The starting design is a nanobody of 113 residues, and its target is a Dyadobacter protein annotated as the ferredoxin subunit of a nitrite reductase or ring-hydroxylating dioxygenase.

Target: MKRLFYIPLFLIIAFACSEDKDAVQADSFIPNSDTKWLLTETEQTVNGKKVWTTVNTLQPEYIIFRYDGVILNGDGKANCCSPKSLLINNKNFEIKPQAEISYSADCAGVFCAPCPVWDVEMNGNEMIIAQCQNPRNKYIRQ

Starting nanobody: DVQLQASGGGSVQAGGSLRLSCVASQNIFRLSTMGWYRQVPGSQRERVALINPEGTDYAGSVEGRFTISRDNAKNSIYLQMNNLKPEDSAVYYCRAYRSFFYWGQGTQVTVSS

Co-folded model of the target and the binder:
Amino acid sequence: MKRLFYIPLFLIIAFACSEDKDAVQADSFIPNSDTKWLLTETEQTVNGKKVWTTVNTLQPEYIIFRYDGVILNGDGKANCCSPKSLLINNKNFEIKPQAEISYSADCAGVFCAPCPVWDVEMNGNEMIIAQCQNPRNKYIRQ
Amino acid sequence: DVQLQASGGGSVQAGGSLRLSCVASQNIFRLSTMGWYRQVPGSQRERVALINPEGTDYAGSVEGRFTISRDNAKNSIYLQMNNLKPEDSAVYYCRAYRSFFYWGQGTQVTVSS
Repeated sequence: MKRLFYIPLFLIIAFACSEDKDAVQADSFIPNSDTKWLLTETEQTVNGKKVWTTVNTLQPEYIIFRYDGVILNGDGKANCCSPKSLLINNKNFEIKPQAEISYSADCAGVFCAPCPVWDVEMNGNEMIIAQCQNPRNKYIRQ
Repeated sequence: DVQLQASGGGSVQAGGSLRLSCVASQNIFRLSTMGWYRQVPGSQRERVALINPEGTDYAGSVEGRFTISRDNAKNSIYLQMNNLKPEDSAVYYCRAYRSFFYWGQGTQVTVSS
């Protein structure tokens, strides 16, 4: 009898169906939430030309995207100056938090400039972020 | 390593002026809020003035007397302090934010009667 065969298959299908879709995660648009992105370069203007220069910080600077698009720093706290949406490879993603956001207490004193949309270019292990009119920053997948 | 270096402190008589400078060793803070804080021994650091690309913010005790400005080409912010009072005496610190807070070394301002 094939009764045992149907029971395992049915259970596998049921579990797969319940876990196939994250309501807030777009496969092609939002990076995997386990990925740390290390800041490595910033774009500068030297003699009227744009060039990439290596960033040397006292501590490594990371960016992490939560699956709902909430932007986290390397310590898992939310960035104090987050946008409302991301333009990832020319496709818009509105950040709609689906879980509690943990901020540093120091965020209250930051005085953020409004920058409602970040432009994000992703290509394999490389990510380039433009925040409004600021120099672009390059990140490498860790 | 990215560092903030504050300078321009010194001694001055009440009513005098000083100009503080804070230079970043790399140009990574253009979007970041930068600013000046001050500390008197035994007290917490207090906000003096903040600047971002959109505007400025001043503590009430310094508004109208102090002016913060930014020169992105020099990776610097400045604090012009006019009409100095003895209560402005403190160690002045510059600060920047990106993913976490960066603090400069302090520069002493001493205002005598």

The nanobody's CDR2 loop gathers around target Phe111, while CDR1 touches that same target loop plus Asn134 and Pro135. CDR3 stretches from target Gln59 and Glu61 across Asn73 and Cys80 to Val110.

All structures and binding outcomes here are computed rather than measured. Numbering runs sequentially along each chain, not by an antibody scheme. Each round mutates the best nanobody so far, called the template.

## Round 1: CDR1 and CDR2

How does F29L/R30T/E54D compare with the template?

Prediction: Binding is likely impaired. Shortening binder residue 30 loses target Pro135, and the new Asp54 trades target Pro114 for Phe111. Leu29, like the phenylalanine before it, finds no steady partner. The pose also shifts, so blame is hard to assign.

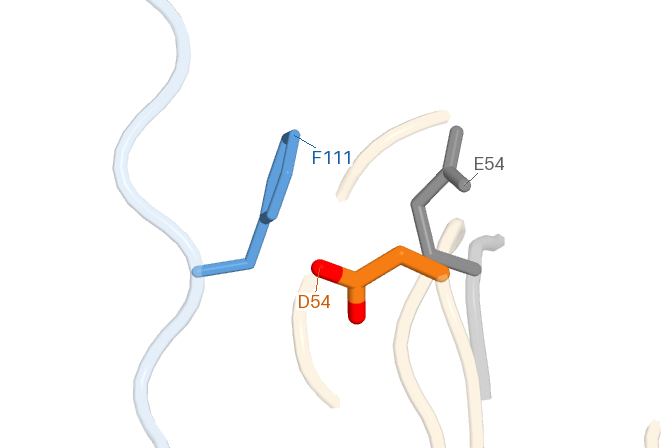
E54D near target Phe111, with the old binder laid onto the new pose (old side chain gray, new orange, target blue). Each close-up shows one of several predicted models, with close polar atoms joined by dashes; the text goes by what most predictions agree on, which may be fewer bonds.

## Round 2: All three loops

What does L31E/D57T/Y97R do to affinity?

Prediction: It lowers it sharply, leaving no reliable pose. The binder's Tyr97 had hydrogen-bonded to target Asn73 and the Cys80 backbone while resting against Cys81 and Val110. Arginine may fit that site poorly, but the replaced Leu31 and Asp57 also had partners, target Asn134 and Phe111.

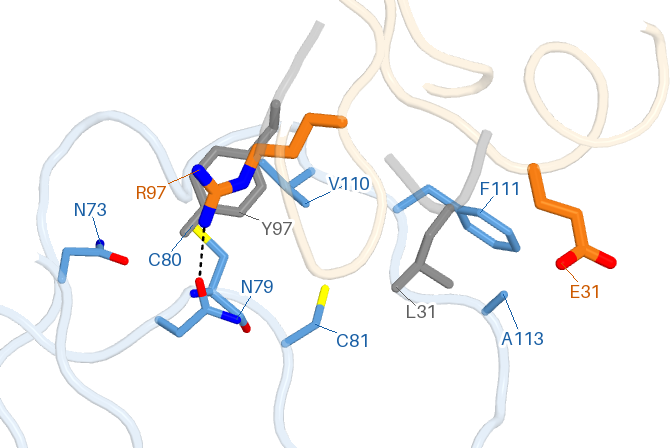
Y97R and L31E with target Asn73, Cys80, Cys81 and Val110.

## Round 3: Positions 32 and 54

What should we expect from S32N/E54D?

Prediction: Probably much weaker binding. Binder residue 32 has no stable contact before or after, and Asp54 lets go of target Pro114. The nanobody shifts, pulling its Thr33 and Leu50 off target Phe111.

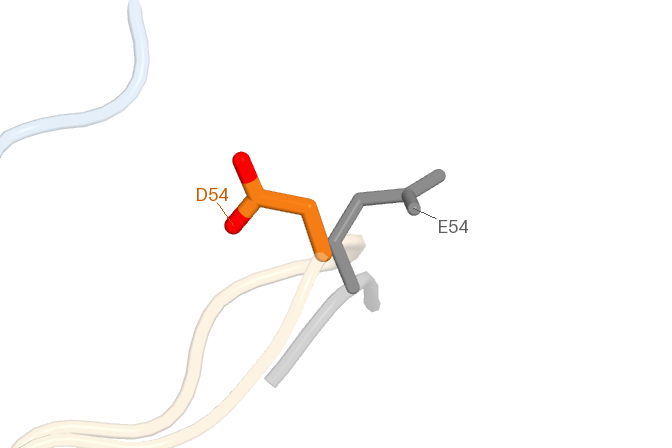
E54D, with the old binder laid onto the new pose and no target residue near enough to draw.

## Round 4: CDR1 and CDR3

Does R30T/S32N/F100R make the binder less sticky?

Prediction: No, stickier, and this becomes the template. The binder's Arg100 keeps phenylalanine's packing against target Gln59 and Glu61 and adds a hydrogen bond to Gln59. A long, positive side chain plausibly suits this polar, acidic patch. Thr30 gives up target Pro135 and Asn32 makes only glancing contacts, but the mutations' effects cannot be separated.

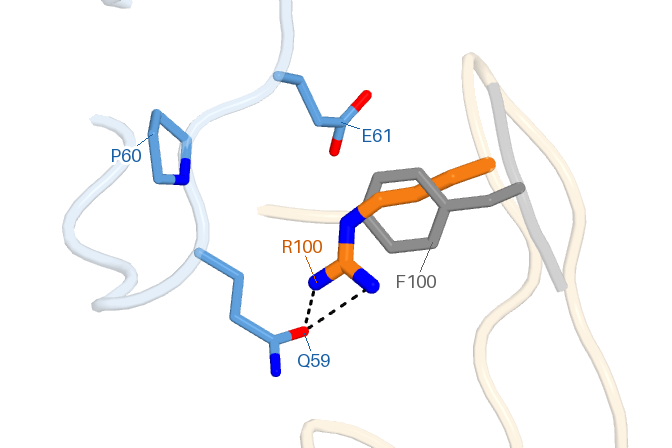
F100R beside target Gln59, Pro60 and Glu61.

## Round 5: Neighbors in CDR2

If the template acquires E54D/G55S, which way does binding move?

Prediction: Downward, most likely. The binder's Glu54 rests on target Ala113 and Pro114, which aspartate, one carbon shorter, only grazes. Ser55 moves against target Phe111, apparently without compensating.

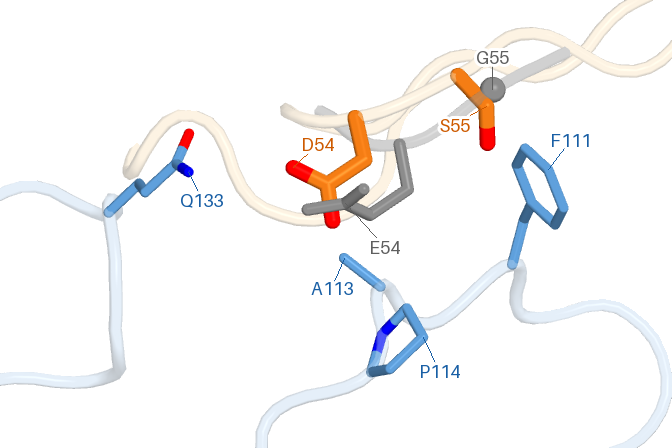
E54D and G55S near target Phe111, Ala113 and Pro114.

## Round 6: Positions 29, 54 and 55

How does F29L/E54D/G55S fare against the template?

Prediction: Binding is likely impaired. The binder's Leu29 sits more firmly on target Pro135 than phenylalanine did, but Asp54 again falls short and Ser55 only brushes target Phe111. Adding leucine does not rescue the previous pair.

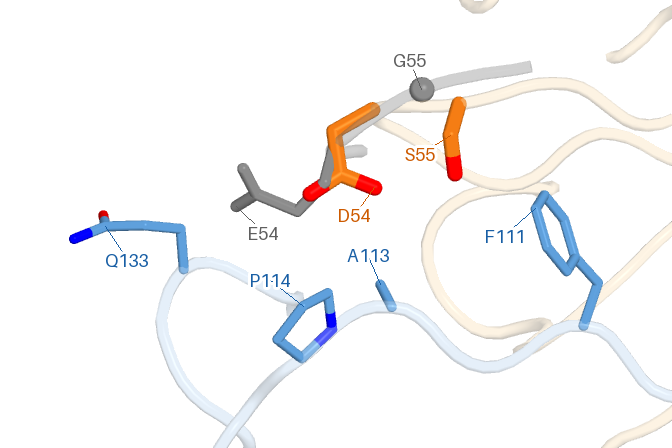
E54D and G55S with target Phe111, Ala113, Pro114 and Gln133.

## Round 7: CDR2 and CDR3

What happens to affinity with G55S/Y102I?

Prediction: It drops steeply. Isoleucine cannot reproduce the hydrogen bond from binder Tyr102 to target Glu61. Meanwhile Ser55 has no steady contact, and binder Asn52 loses its bond to the target's Phe111 backbone. Either site could be responsible.

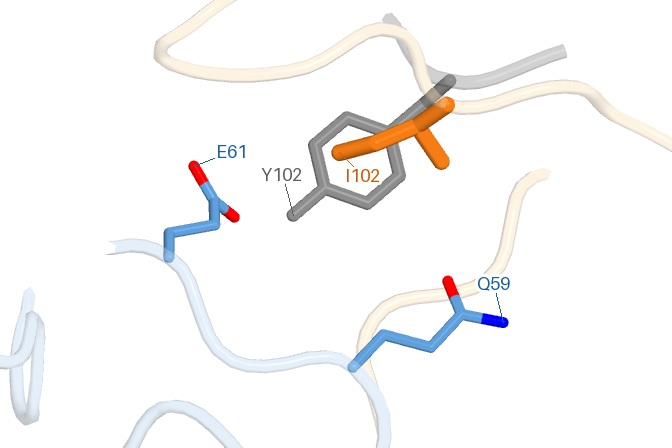
Y102I beside target Gln59 and Glu61.

## Round 8: Positions 53 and 54

Would P53I/E54D change the strength of binding?

Prediction: Probably not, and the template stays. The binder's Asp54 again loosens on target Ala113 and Pro114, while Ile53 settles against target Gln133, which proline only skimmed. The two may offset each other.

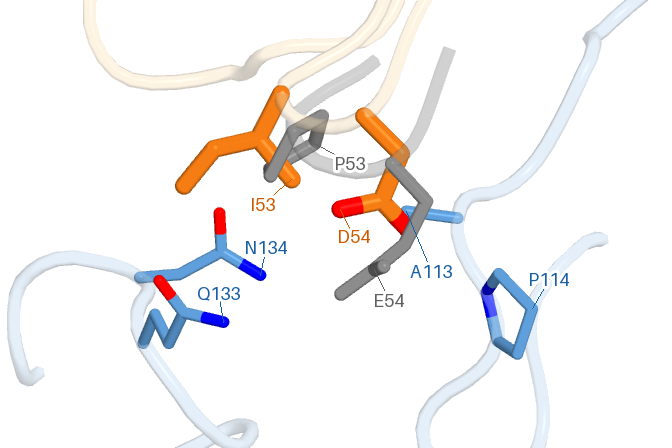
P53I and E54D near target Ala113, Pro114 and Gln133.

## Round 9: Both ends of CDR3

Is the R95S/Y102K variant less sticky?

Prediction: Yes, less sticky. The binder's Lys102 replaces tyrosine's hydrogen bond to target Glu61 with a salt bridge, but Ser95 loses arginine's bond to the target's Gly109 backbone. A new charge pair is no guarantee of a net gain.

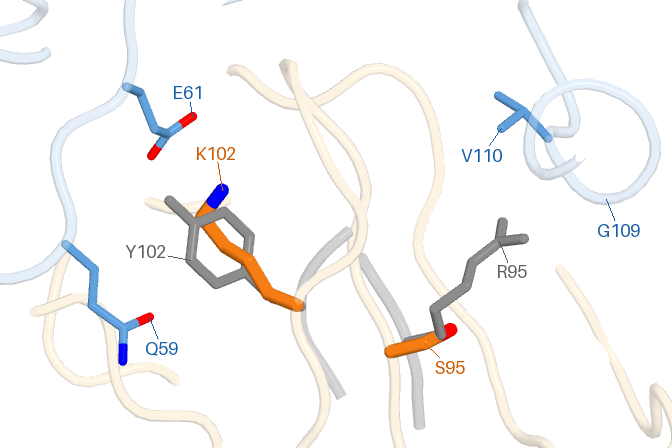
Y102K and R95S with target Glu61, Gly109 and Val110.

## Round 10: Along CDR3

Where would R95H/S99Y/Y102L take binding?

Prediction: Far downward, most likely. The binder's His95 and Leu102 lose the bonds to target Gly109 and Glu61. Tyr99 reaches target Tyr139 and keeps its backbone bond to Asn73, but also leaves Glu61. These combined losses may outweigh the new aromatic contact.

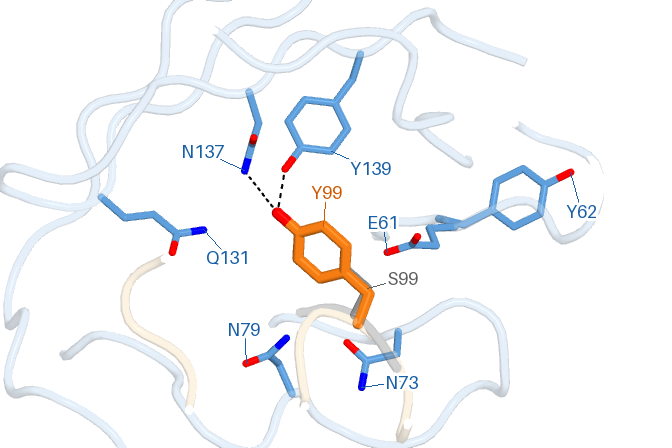
S99Y among target Glu61, Asn73 and Tyr139.

## Round 11: Positions 50 and 56

How does L50T/T56V compare with the template?

Prediction: Binding is likely impaired. Binder residue 50 still lies against target Phe111 and residue 56 still grazes it, so the contacts offer little explanation. Smaller, more polar threonine may cover the ring less well than leucine.

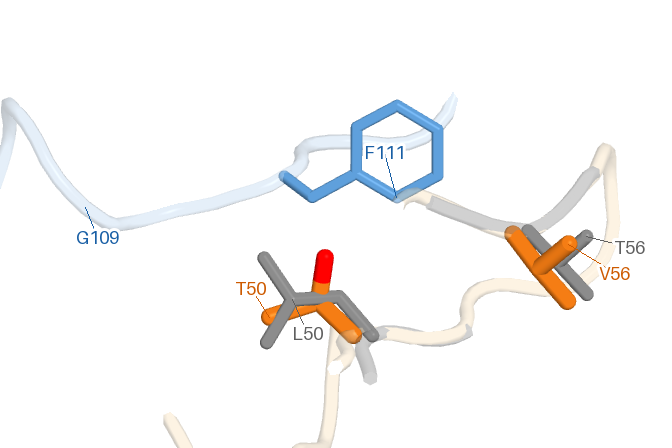
L50T and T56V near target Gly109 and Phe111.

## Round 12: Positions 32, 33 and 52

What does N32F/T33I/N52R do to affinity?

Prediction: It lowers it greatly. The binder's Arg52 lacks asparagine's bond to the target's Phe111 backbone, Ile33 moves from target Val110 and Cys112 to Phe111, and Phe32 finds no lasting partner. Bonds from binder Arg95 and Tyr97 also disappear. This target loop seems to prefer small polar neighbors.

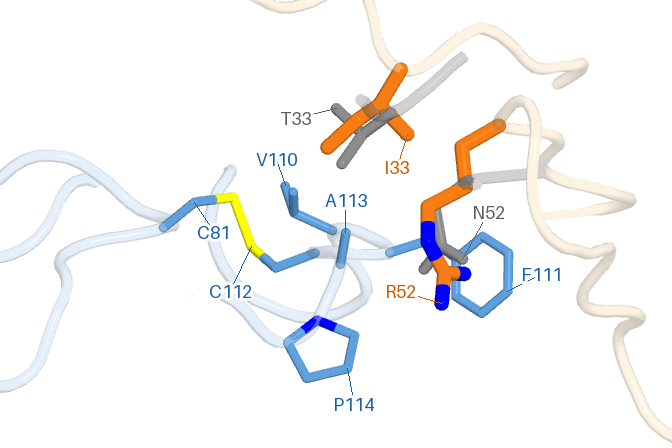
N52R and T33I against target Val110, Phe111, Cys112 and Ala113.

## Round 13: Positions 31 and 53

What should we expect from L31F/P53I?

Prediction: Probably stronger binding, and this becomes the template. The effect looks indirect: the binder's Phe31 loses leucine's faint touch on target Asn134, and Ile53, like proline, only skims the surface. Nearby, binder Thr30 gains a bond to target Asn137, Asn32 settles on target Ala113, and Thr33 bonds to the target's Val110 backbone. Binder Arg95 releases target Gly109, so that bond appears dispensable.

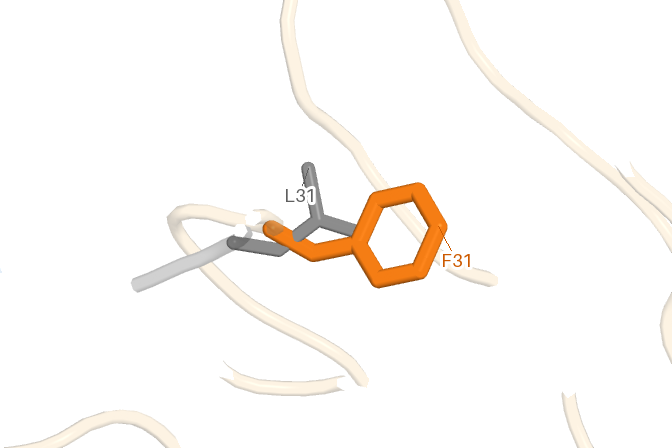
L31F, with no target residue near enough to draw.

## Round 14: The middle of CDR3

Does R98Q/S99G/F101Y make the binder less sticky?

Prediction: Yes, far less, and no dependable pose emerges. Glutamine cannot form binder Arg98's salt bridge with target Glu61, and glycine lacks Ser99's hydroxyl. Tyrosine adds a polar group where binder Phe101 met target Cys80, Asp106 and Val110. Any of these could matter.

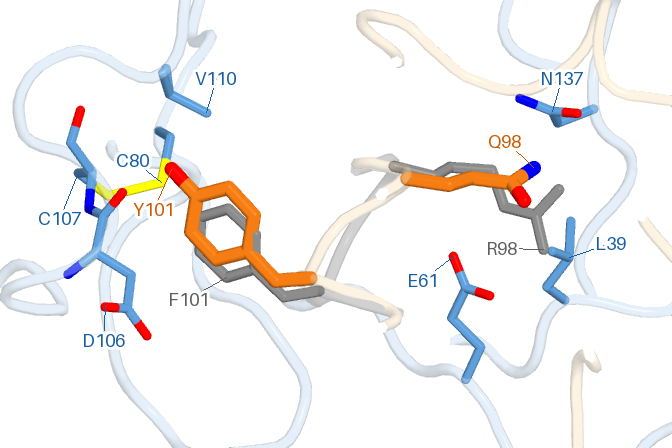
F101Y and R98Q laid onto the template's pose, with target Glu61, Cys80, Asp106 and Val110.

## Round 15: Positions 29 and 102

If the template acquires F29L/Y102I, which way does binding move?

Prediction: Upward, most likely, giving a new template. The binder's Leu29 keeps phenylalanine's contact with target Pro135 and adds a backbone bond to Asn134. Binder Gln3 and Gln26 also engage target Thr57 and Val55. Ile102 gives up tyrosine's bond to target Glu61, which is evidently not essential. Both mutations appeared in unsuccessful rounds, so context seems to matter.

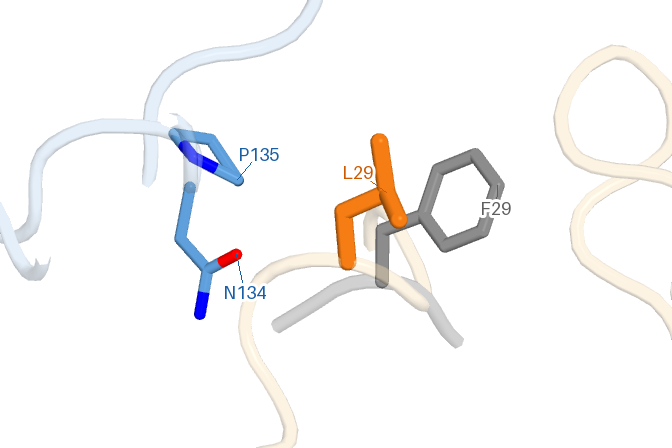
F29L beside target Asn134 and Pro135.

## Round 16: Positions 27 and 99

How does N27T/S99R measure up?

Prediction: Binding is likely comparable, so the template stays. The binder's Thr27 keeps target Gln44 but loses Pro135 and asparagine's bond to the Glu43 backbone. Arg99 trades serine's bond to target Glu61 for one to Gln131, while lying against Glu61 and Trp118. Gains and losses may cancel.

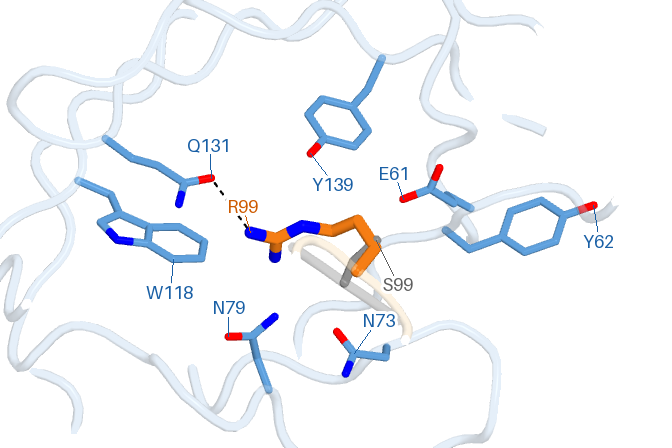
S99R among target Glu61, Asn73, Trp118 and Gln131.

## Round 17: The same two positions

What does N27Q/S99D do to affinity?

Prediction: It lowers it sharply. The binder's Gln27 holds none of asparagine's contacts, and Asp99 leaves target Glu61 and Asn73 for Asn137. Repulsion between aspartate and Glu61 is plausible, though untested on its own.

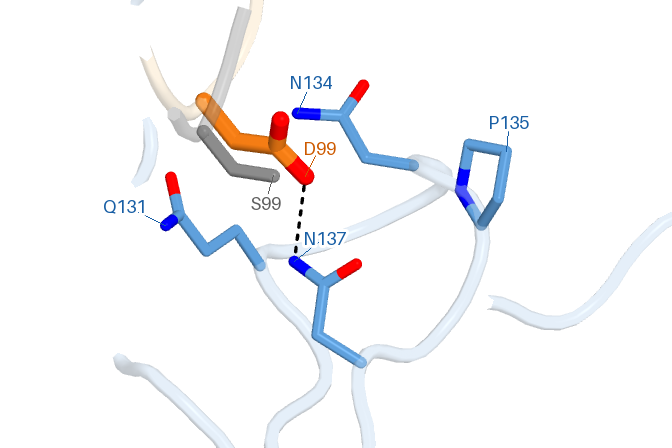
S99D near target Gln131, Asn134 and Asn137, with the old binder laid onto the new pose.

## What the target wants

The best design comes from round 15 and carries F29L/R30T/L31F/S32N/P53I/F100R/Y102I. It is predicted to bind far better than the start, with a confidently modelled interface.

Final nanobody: DVQLQASGGGSVQAGGSLRLSCVASQNILTFNTMGWYRQVPGSQRERVALINIEGTDYAGSVEGRFTISRDNAKNSIYLQMNNLKPEDSAVYYCRAYRSRFIWGQGTQVTVSS

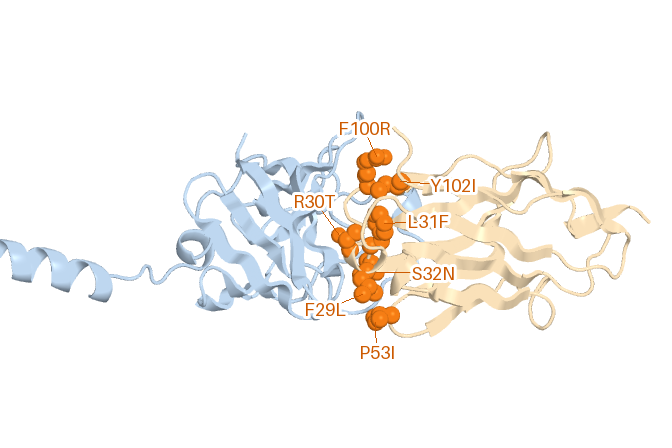
The final complex, with the target pale blue, the binder pale orange and the mutated side chains as orange spheres.

Since mutations always came in groups, the lessons for single positions are inferences. Around the target's Val110 to Pro114 loop, the predictions favor small polar binder residues that bond to its backbone: Asn32, Thr33 and Asn52. They also favor leucine at binder position 50 against target Phe111, and glutamate's reach at 54.

In CDR3, they favor positive and hydrogen-bonding side chains facing target Gln59 and Glu61, supplied by Arg98, Ser99 and Arg100. The binder's aromatic Tyr97 and Phe101 cover target Cys80 and Val110, and Arg95 reaches the Val110 backbone. In CDR1, Asn27, Leu29 and Thr30 extend the interface to target Glu43, Asn134, Pro135 and Asn137.

The predictions argue against adding bulk at binder positions 32, 33 and 52 together, shortening 50, 54 or 95, putting serine at 55, and placing an acid at 99 near the target's Glu61.